Mutating an antibody Fv against an Acetobacteraceae acylphosphatase

This site on acylphosphatase from Acetobacteraceae poses a mixed chemical problem. An arginine-rich helix lies near acidic residues and loops bearing glycine, proline and nonpolar side chains. A binder has to accommodate both signs of charge while covering surface that offers few hydrogen-bonding side chains. All structures and binding outcomes here are computed predictions, and none comes from an experiment.

Target: MIAKSLILTGRVQGVGFRDWMMVRARRLGLAGWVRNRRDGSLEALVAGDAPAVEELLRACRRGPPGAEVVTVTEDFAEPPVEPGFVKRPTAAVAGQG

Starting Fv: VH: EVQLVESGGGLVQPGRSLTLSCGASGFTFSSLIEHWVRQAPGKGLEWVSGIRPINGRTGYADSVKGRFIISRDNAKNSLYLHMRSLTAEDTALYYCAKETVSPGNLDEYSIYWGQGTLVTVSS VL: QSVLTQPPSVSAAPGQKVAISCSGSTSKYKNLDISWYQQFPGTAPKLLLYDDKKRPSGIPDRFSGSKSGTSATLGITGLQTGDEAVYFCSTSDAFFVVMLFGGGTKLTVL

In silico complex, binder last:
């Protein structure tokens, strides 16, 4: 079991990426969440069996149709405490732009 | 055509052991989770145990923890349930079930069930 | 004690509609999708709906599903005598390797 924090950059918002990732994560037996960030990036926590996490990462480099992924940054993370994979609200940014 | 066939059921005395098998044929894609699910006569469905084929991680219902062991033979694509310390409360029809996703389309989901094998625990 | 609670029975006349509820007793599983199964006497369960509301190929659209919070509903319209069966709600999770069933609802078509 491993957990990864992901930041994806490029054309990753407004292309159905969160829904696309949620379905795939659930089908791979992963737990966690995905959200947009106000800086235009996509953030996710992905946890589960290492081969399944690695497959999701491979899929995310391509993304859904219409996506153009420029970078995928991954770091080790604490696993989630709840089962399931969900969308979360857009991350707030201080000073609201 | 996917088929799952359970075997190994029968009449056993309390305190004895029994091993159930689930053979699969026509299976062309990998399973997400494989389960044993039982149904006592006239009762509902009760999950017993599950296994992740990807790495062999297991889960058990509280009622069977420490007494039952789920396992796979990856080469045969066979699923097993090793049952020890059986009691009358274990009397049920035991199904194997395999949750699957299409290798070409992760949006598709299926679950396949066998017809069950009957276990009767009685003096 | 089922974690998912269903009424033990429902009934309606041919051509009418019914709703079968499935309520979670714990919020631990609130983020998981609900599946629905149909079971005729002497047969294995058959998947009717998955991901709360999606129909597998071959399931007619008079079977429908919805979920709000910890409560899910199976709707059946245009009831036929061939719909008499026991209906189970279910959820599963590969991360924790677990599966749960409701207690089942017996549908009688009178």
């Amino acid at each position: 079991m491993i957990a990864k924090s992901l930041i994806l950059t490029g054309r990753v918002q407004g292309v159905g990426f969160r829904d696309w990732m949620m379905v795939r994560a659930r089908r791979l037996g992963l737990a966690g969440w995905v959200r947009n960030r106000r800086d235009g990036s996509l953030e996710a926590l992905v946890a589960g069996d290492a081969p399944a996490v690695e497959e999701l990462l491979r899929a995310c480099r391509r993304g859904p149709p219409g996506a153009e992924v420029v970078t995928v940054t991954e770091d080790f993370a604490e696993p989630p405490v709840e089962p399931g994979f969900v969308k979360r609200p857009t991350a707030a940014v201080a000073g609201q732009g | 055509e996917v088929q799952l066939v359970e075997s190994g059921g029968g009449l056993v005395q309390p305190g004895r052991s029994l091993t159930l098998s689930c053979g699969a044929s026509g299976f062309t894609f990998s399973s997400l989770i494989e389960h044993w699910v039982r149904q006592a006569p006239g009762k509902g469905l009760e999950w017993v145990s599950g296994i992740r084929p990807i790495n062999g991680r297991t889960g058990y219902a509280d009622s069977v923890k420490g007494r039952f062991i789920i396992s796979r033979d990856n080469a045969k694509n066979s699923l097993y349930l090793h049952m020890r310390s059986l009691t009358a409360e274990d009397t049920a029809l035991y199904y194997c079930a395999k949750e699957t996703v299409s290798p070409g389309n992760l949006d598709e989901y299926s679950i396949y069930w066998g017809q069950g094998t009957l276990v009767t625990v009685s003096s | 004690q089922s974690v998912l609670t269903q009424p033990p029975s429902v009934s309606a006349a041919p051509g009418q509609k019914v709703a079968i509820s499935c309520s979670g007793s714990t919020s631990k599983y609130k983020n998981l999708d609900i599946s629905w199964y149909q079971q005729f006497p002497g047969t294995a369960p058959k998947l009717l709906l998955y991901d709360d509301k999606k129909r597998p190929s071959g399931i007619p659209d008079r079977f429908s599903g919805s979920k709000s919070g910890t409560s899910a509903t199976l709707g059946i319209t245009g009831l036929q005598t061939g719909d008499e069966a026991v209906y189970f709600c279910s959820t599963s999770d590969a991360f924790f390797v677990v599966m749960l069933f409701g207690g089942g609802t017996k549908l009688t078509v009178l």

Binder residues carry H: for the heavy chain or L: for the light chain, and unprefixed residues are the target's. Numbering runs sequentially along each chain. Each round mutates the current lead, initially the starting Fv, and is judged against it.

Round 1. H:Arg57 to His is paired with L:Lys28 to Arg. The old arginine rests against Met1 and forms a salt bridge with Asp49, while the lysine only grazes Pro83. The variant is a poorer predicted binder and is dropped. L:Arg28 settles against Pro83, but H:His57 has no lasting contact, and hydrogen bonds to Arg27 and Glu82 disappear elsewhere. These polar losses may outweigh the added packing.

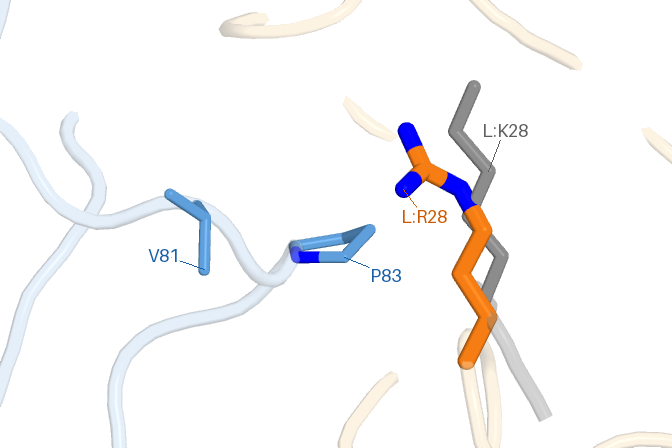
L:Lys28 to Arg near Val81 and Pro83, with the old side chain gray, the new one orange and target residues blue. Dashes in these pictures mark polar contacts in a single prediction; the description keeps to bonds found in a majority of the models.

Round 2. The mutations are H:Leu32 to Tyr, L:Lys28 to Arg and L:Phe95 to Leu. H:Leu32 skims Arg26 through Gly29, the lysine brushes Pro83, and the phenylalanine covers Met1, Ala31, Ala47 and Gly48. The predicted effect is strongly negative. No reliable binding geometry emerges, so new contacts cannot be read. Removing the ring from that nonpolar patch is one plausible cause.

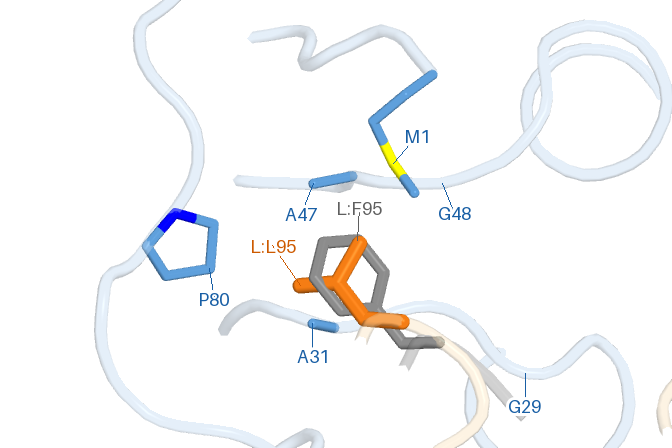
L:Phe95 to Leu among target residues including Met1, Ala31, Ala47 and Gly48.

Round 3. H:Leu32 to Gln comes with H:Val101 to Asp and L:Asp93 to Tyr. The leucine lies at the interface's fringe, the valine contacts Arg27, and the aspartate sits against Pro83. The combination is predicted to be very harmful. The model cannot place this Fv with confidence, leaving the cause unresolved.

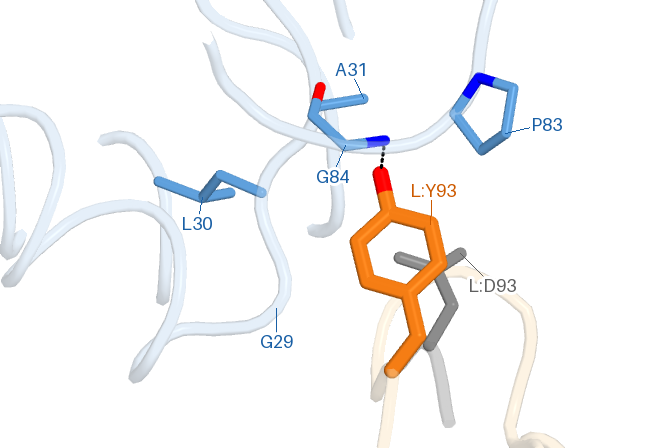
L:Asp93 to Tyr beside Gly29, Leu30, Ala31, Pro83 and Gly84.

Round 4. L:Leu32 to Tyr and L:Ala94 to Asn replace nonpolar residues that touch Pro83 and Gly29, respectively. The result is a much poorer predicted binder, with no dependable pose. The close approach to Gly29 may leave little room for asparagine, though the tyrosine could also be responsible.

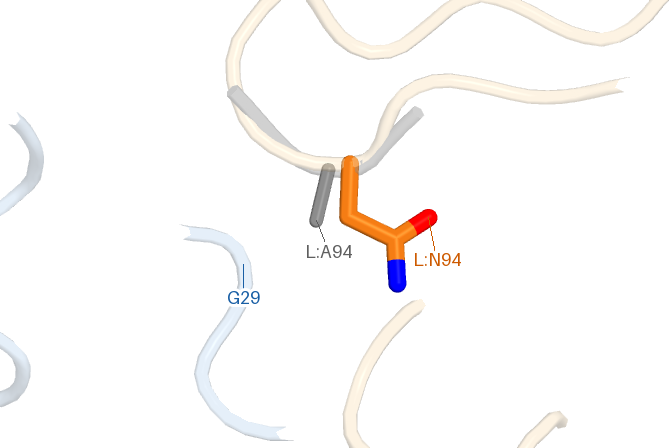
L:Ala94 to Asn near Gly29, with the variant overlaid on the earlier design's pose.

Round 5. L:Leu32 to Phe accompanies L:Phe95 to Trp. The leucine contacts Pro83, and the old ring lies over Met1, Ala31, Ala47 and Gly48. This variant is a better predicted binder and becomes the current lead. The Fv shifts, letting L:Trp95 span Met1, Gly29, Leu30, Ala31, Pro83 and Gly84, while L:Phe32 just reaches Arg26. The heavy chain gains packing on Arg27 and Leu28, although H:Arg57 lets go of Met1 and Asp49. A broad, flat indole probably suits these loops, but neither mutation is tested alone.

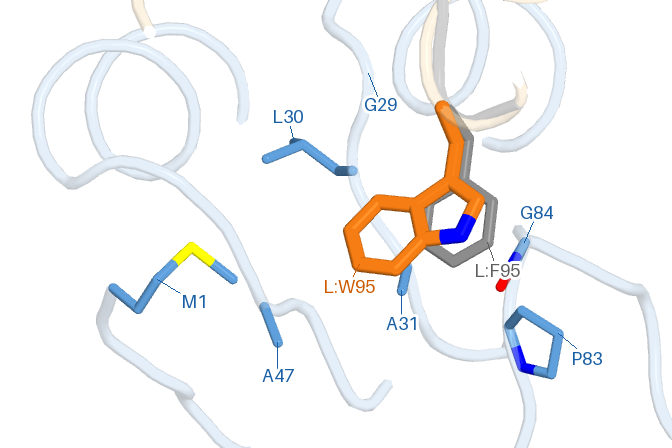
L:Phe95 to Trp near Met1, Gly29, Leu30, Ala31, Pro83 and Gly84, with the earlier binder overlaid on the variant's pose.

Round 6. H:Leu32 to Glu joins L:Asp93 to Trp and L:Ala94 to Gln. The leucine now leans on Arg27, the aspartate grazes Arg26, and the alanine makes a backbone-to-backbone hydrogen bond with Arg26. The predicted effect is sharply negative, and the docking is too uncertain to interpret. Larger side chains just before L:Trp95 may crowd the loop's approach to the helix.

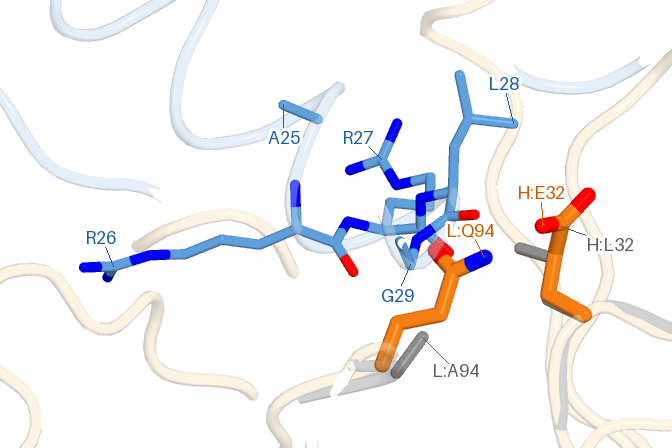
L:Ala94 to Gln and H:Leu32 to Glu along Ala25 through Gly29, with the variant overlaid on the earlier design's pose.

Round 7. The mutations are H:Leu32 to Arg, L:Asn31 to Leu and L:Asp51 to Phe. The old leucine contacts Arg27, the asparagine touches Met22 and hydrogen-bonds through its backbone to Arg26, and the aspartate pairs with Arg27. Together they are predicted to be helpful, and all three pass into the current lead.

H:Arg32 hydrogen-bonds to the Arg27 backbone, L:Phe51 lies against Arg27, and L:Leu31 has no persistent contact. Elsewhere, H:Asp107 gains a salt bridge with Arg27, H:Gly104 a backbone hydrogen bond to Glu55, and L:Phe32 packing on Val23. An unfavorable approach of L:Lys54 to Arg24 also disappears. Aromatic rings pack well against arginine, so Arg27 may benefit from having both a ring and acidic partners, though the credit cannot be divided.

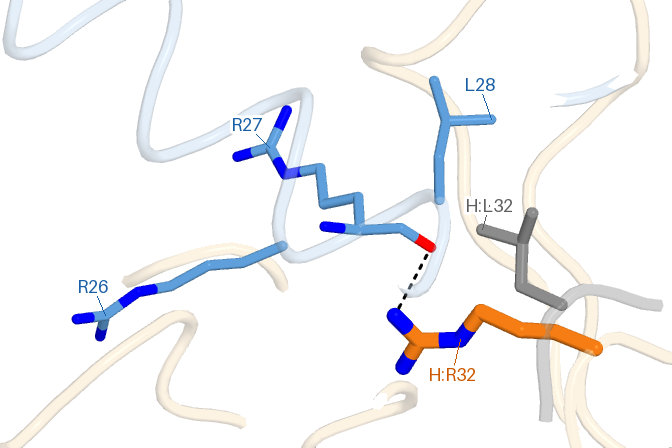
H:Leu32 to Arg beside Arg26, Arg27 and Leu28.

Round 8. H:Asn55 to Tyr is combined with H:Ser102 to Val and H:Leu106 to Gln. The asparagine hydrogen-bonds to Asp49, and the serine brushes Glu55. The leucine nestles against Arg24, Leu28 and Glu55, with its backbone bonded to Arg27. This is a far poorer predicted binder, and no trustworthy complex results. Losing the Asp49 bond and making a well-packed leucine polar could each contribute.

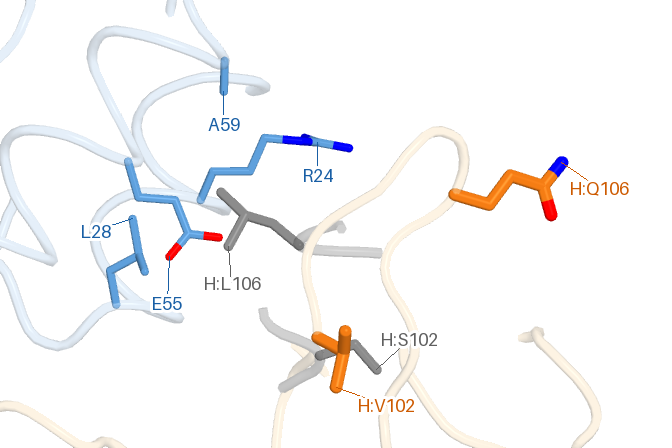
H:Leu106 to Gln and H:Ser102 to Val near Arg24, Leu28, Glu55 and Ala59, with the variant overlaid on the earlier design's pose.

Round 9. H:Asn55 to Gly, L:Phe51 to Tyr and L:Phe96 to Ala alter the partners of Asp49, Arg27 and the Pro83–Gly84 stretch, respectively. The set is predicted to be harmful. L:Tyr51 still lies on Arg27, but H:Gly55 scarcely reaches Asp49, L:Ala96 loses contact, and L:Trp95 slips off Gly84. A new salt bridge from H:Arg52 to Asp49 apparently does not make up for the two truncations.

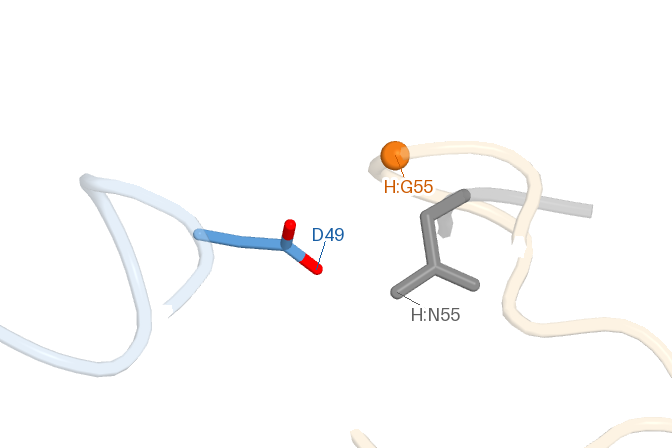
H:Asn55 to Gly next to Asp49.

Round 10. L:Phe51 to Asp and L:Phe96 to Gly remove the rings on Arg27 and on Pro83 and Gly84. The predicted effect is heavily negative, with no credible pose. Earlier leads accommodate L:Asp51, so suspicion falls on losing L:Phe96, or on losing both rings together.

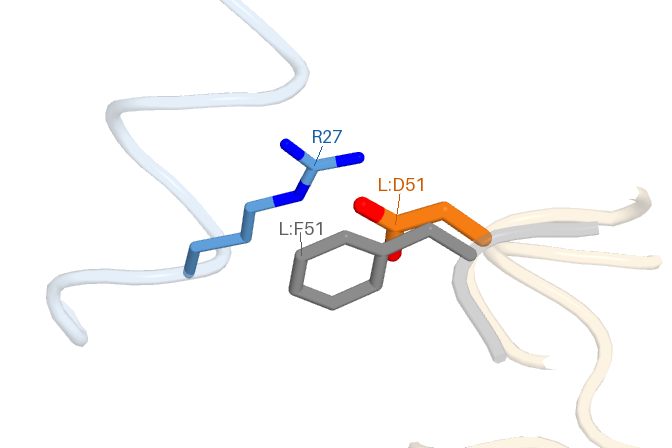
L:Phe51 to Asp near Arg27, with the variant overlaid on the earlier design's pose.

Round 11. H:Arg52 to Tyr is paired with L:Asp33 to Asn. The arginine hydrogen-bonds to the Leu28 backbone, and the aspartate sits against Arg27 in a salt bridge. The pair is predicted to be very harmful. H:Tyr52 preserves the Leu28 bond, whereas L:Asn33 retains only a glancing contact with Arg27. The lost ion pair is the likelier cause, although removing positive charge near Asp49 may also matter.

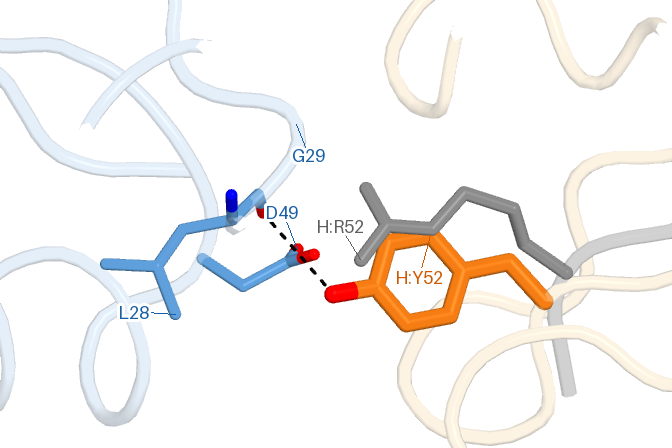
H:Arg52 to Tyr near Leu28, Gly29 and Asp49.

Round 12. H:Arg32 to Gln comes with H:Gly104 to Ala and H:Asp107 to Glu. The arginine bonds to the Arg27 backbone, the glycine's backbone bonds to Glu55, and the aspartate bridges Arg24 and Arg27. A much poorer predicted binder results. H:Gln32 keeps its hydrogen bond, but H:Ala104 loses the one to Glu55, and H:Glu107 pairs only with Arg24. This heavy-chain loop seems to need a precise fit that even small extensions disturb.

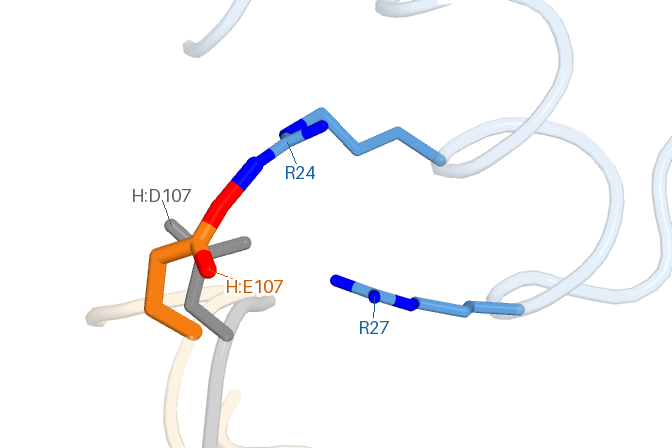
H:Asp107 to Glu beside Arg24 and Arg27.

Round 13. H:Arg32 to Asp and L:Lys30 to Gln replace a hydrogen-bond donor to the Arg27 backbone and a lysine that skims Arg26. The predicted effect is roughly neutral, and the current lead stays. Neither new residue holds a contact, while H:Val101 gains packing on Arg27. The H:Arg32 bond therefore looks dispensable, unless other changes offset its loss.

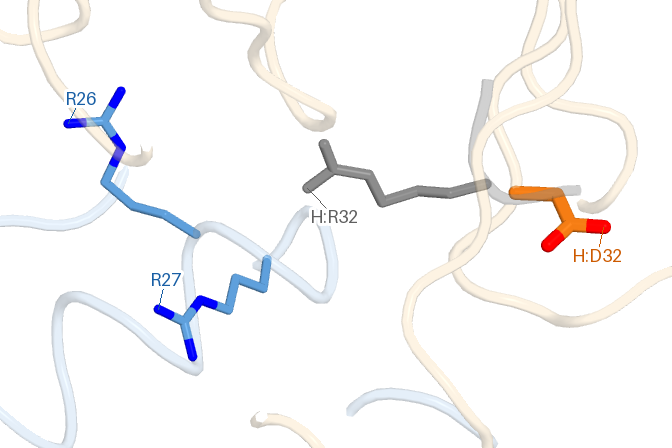
H:Arg32 to Asp near Arg26 and Arg27.

Round 14. The mutations are H:Pro103 to Arg, L:Phe51 to Glu and L:Trp95 to Met. The proline grazes Glu55, the phenylalanine contacts Arg27, and the tryptophan covers the patch around Gly29 and Pro83. The predicted effect is strongly negative. In a shifted pose, L:Met95 packs only against Ala31, and H:Arg103 remains marginal at Glu55. L:Glu51 gains a salt bridge with Arg27, but H:Asp107 loses its own, and the H:Gly104 bond to Glu55 breaks. Losing the indole's coverage probably contributes.

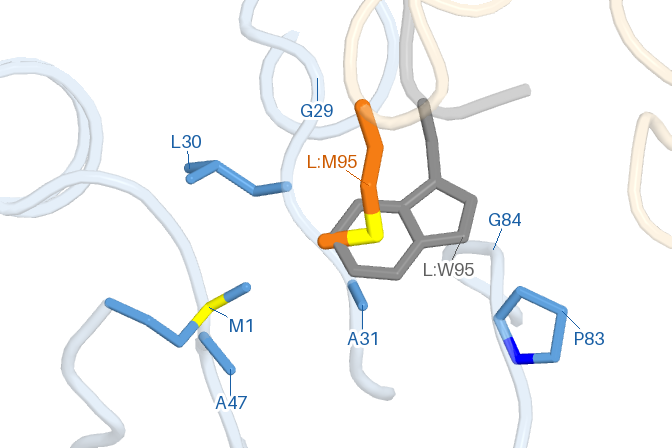
L:Trp95 to Met among target residues including Met1, Gly29, Ala31 and Pro83.

Round 15. H:Gly104 to Leu and H:Asp107 to Tyr change the residues that bond to Glu55 and bridge Arg24 and Arg27. The variant is a poorer predicted binder. H:Leu104 only brushes Arg24 and Glu55, H:Tyr107 skims Trp20 and both arginines, and H:Leu106 loses its packing on Glu55. Loose contact from bulky groups appears to be a weak substitute for the polar bonds.

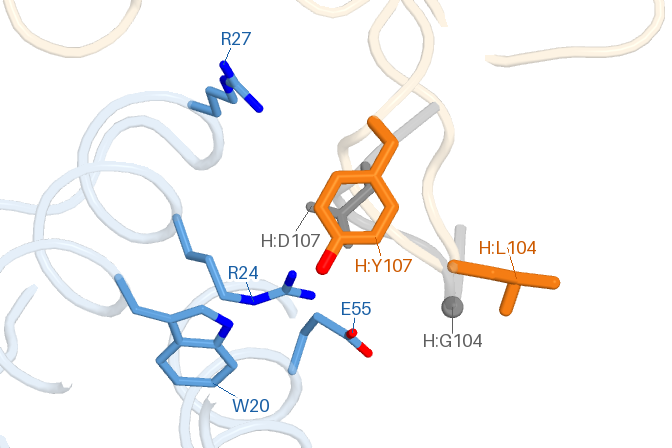
H:Gly104 to Leu and H:Asp107 to Tyr near Trp20, Arg24, Arg27 and Glu55.

The best design overall comes from round 7. It is a far better predicted binder than the start and has a confidently modelled interface. It carries L:Leu32 to Phe, L:Phe95 to Trp, H:Leu32 to Arg, L:Asn31 to Leu and L:Asp51 to Phe.

Final Fv: VH: EVQLVESGGGLVQPGRSLTLSCGASGFTFSSRIEHWVRQAPGKGLEWVSGIRPINGRTGYADSVKGRFIISRDNAKNSLYLHMRSLTAEDTALYYCAKETVSPGNLDEYSIYWGQGTLVTVSS VL: QSVLTQPPSVSAAPGQKVAISCSGSTSKYKLFDISWYQQFPGTAPKLLLYFDKKRPSGIPDRFSGSKSGTSATLGITGLQTGDEAVYFCSTSDAWFVVMLFGGGTKLTVL

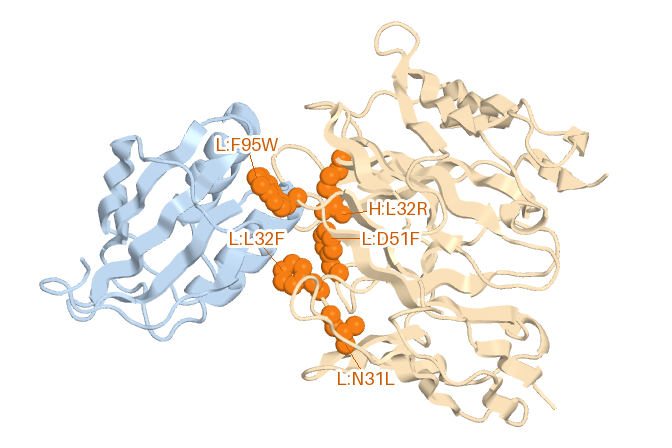
The whole final complex, with the target pale blue, the binder pale orange and side chains that differ from the start as orange spheres.

Because mutations come in groups, the preferences at single positions remain inferences. On the helix, the predictions favor short acids at L:Asp33 for Arg27 and at H:Asp107 for Arg24 and Arg27. Nonpolar packing surrounds these charges, with L:Phe51 on Arg27, L:Phe32 on Met22, Val23 and Arg26, and H:Leu106 on Arg24 and Leu28. On the loops, they favor broad rings, with L:Trp95 across Met1, Gly29 to Ala31, Pro83 and Gly84, and L:Phe96 beside it. Hydrogen bonds from H:Gly104 to Glu55, H:Asn55 to Asp49 and H:Arg52 to the Leu28 backbone complete the interface, while H:Arg32 appears replaceable.

The predictions argue against shrinking L:Trp95 or L:Phe96, enlarging L:Ala94 or H:Gly104, making H:Leu106 polar, neutralizing either key aspartate, or lengthening H:Asp107.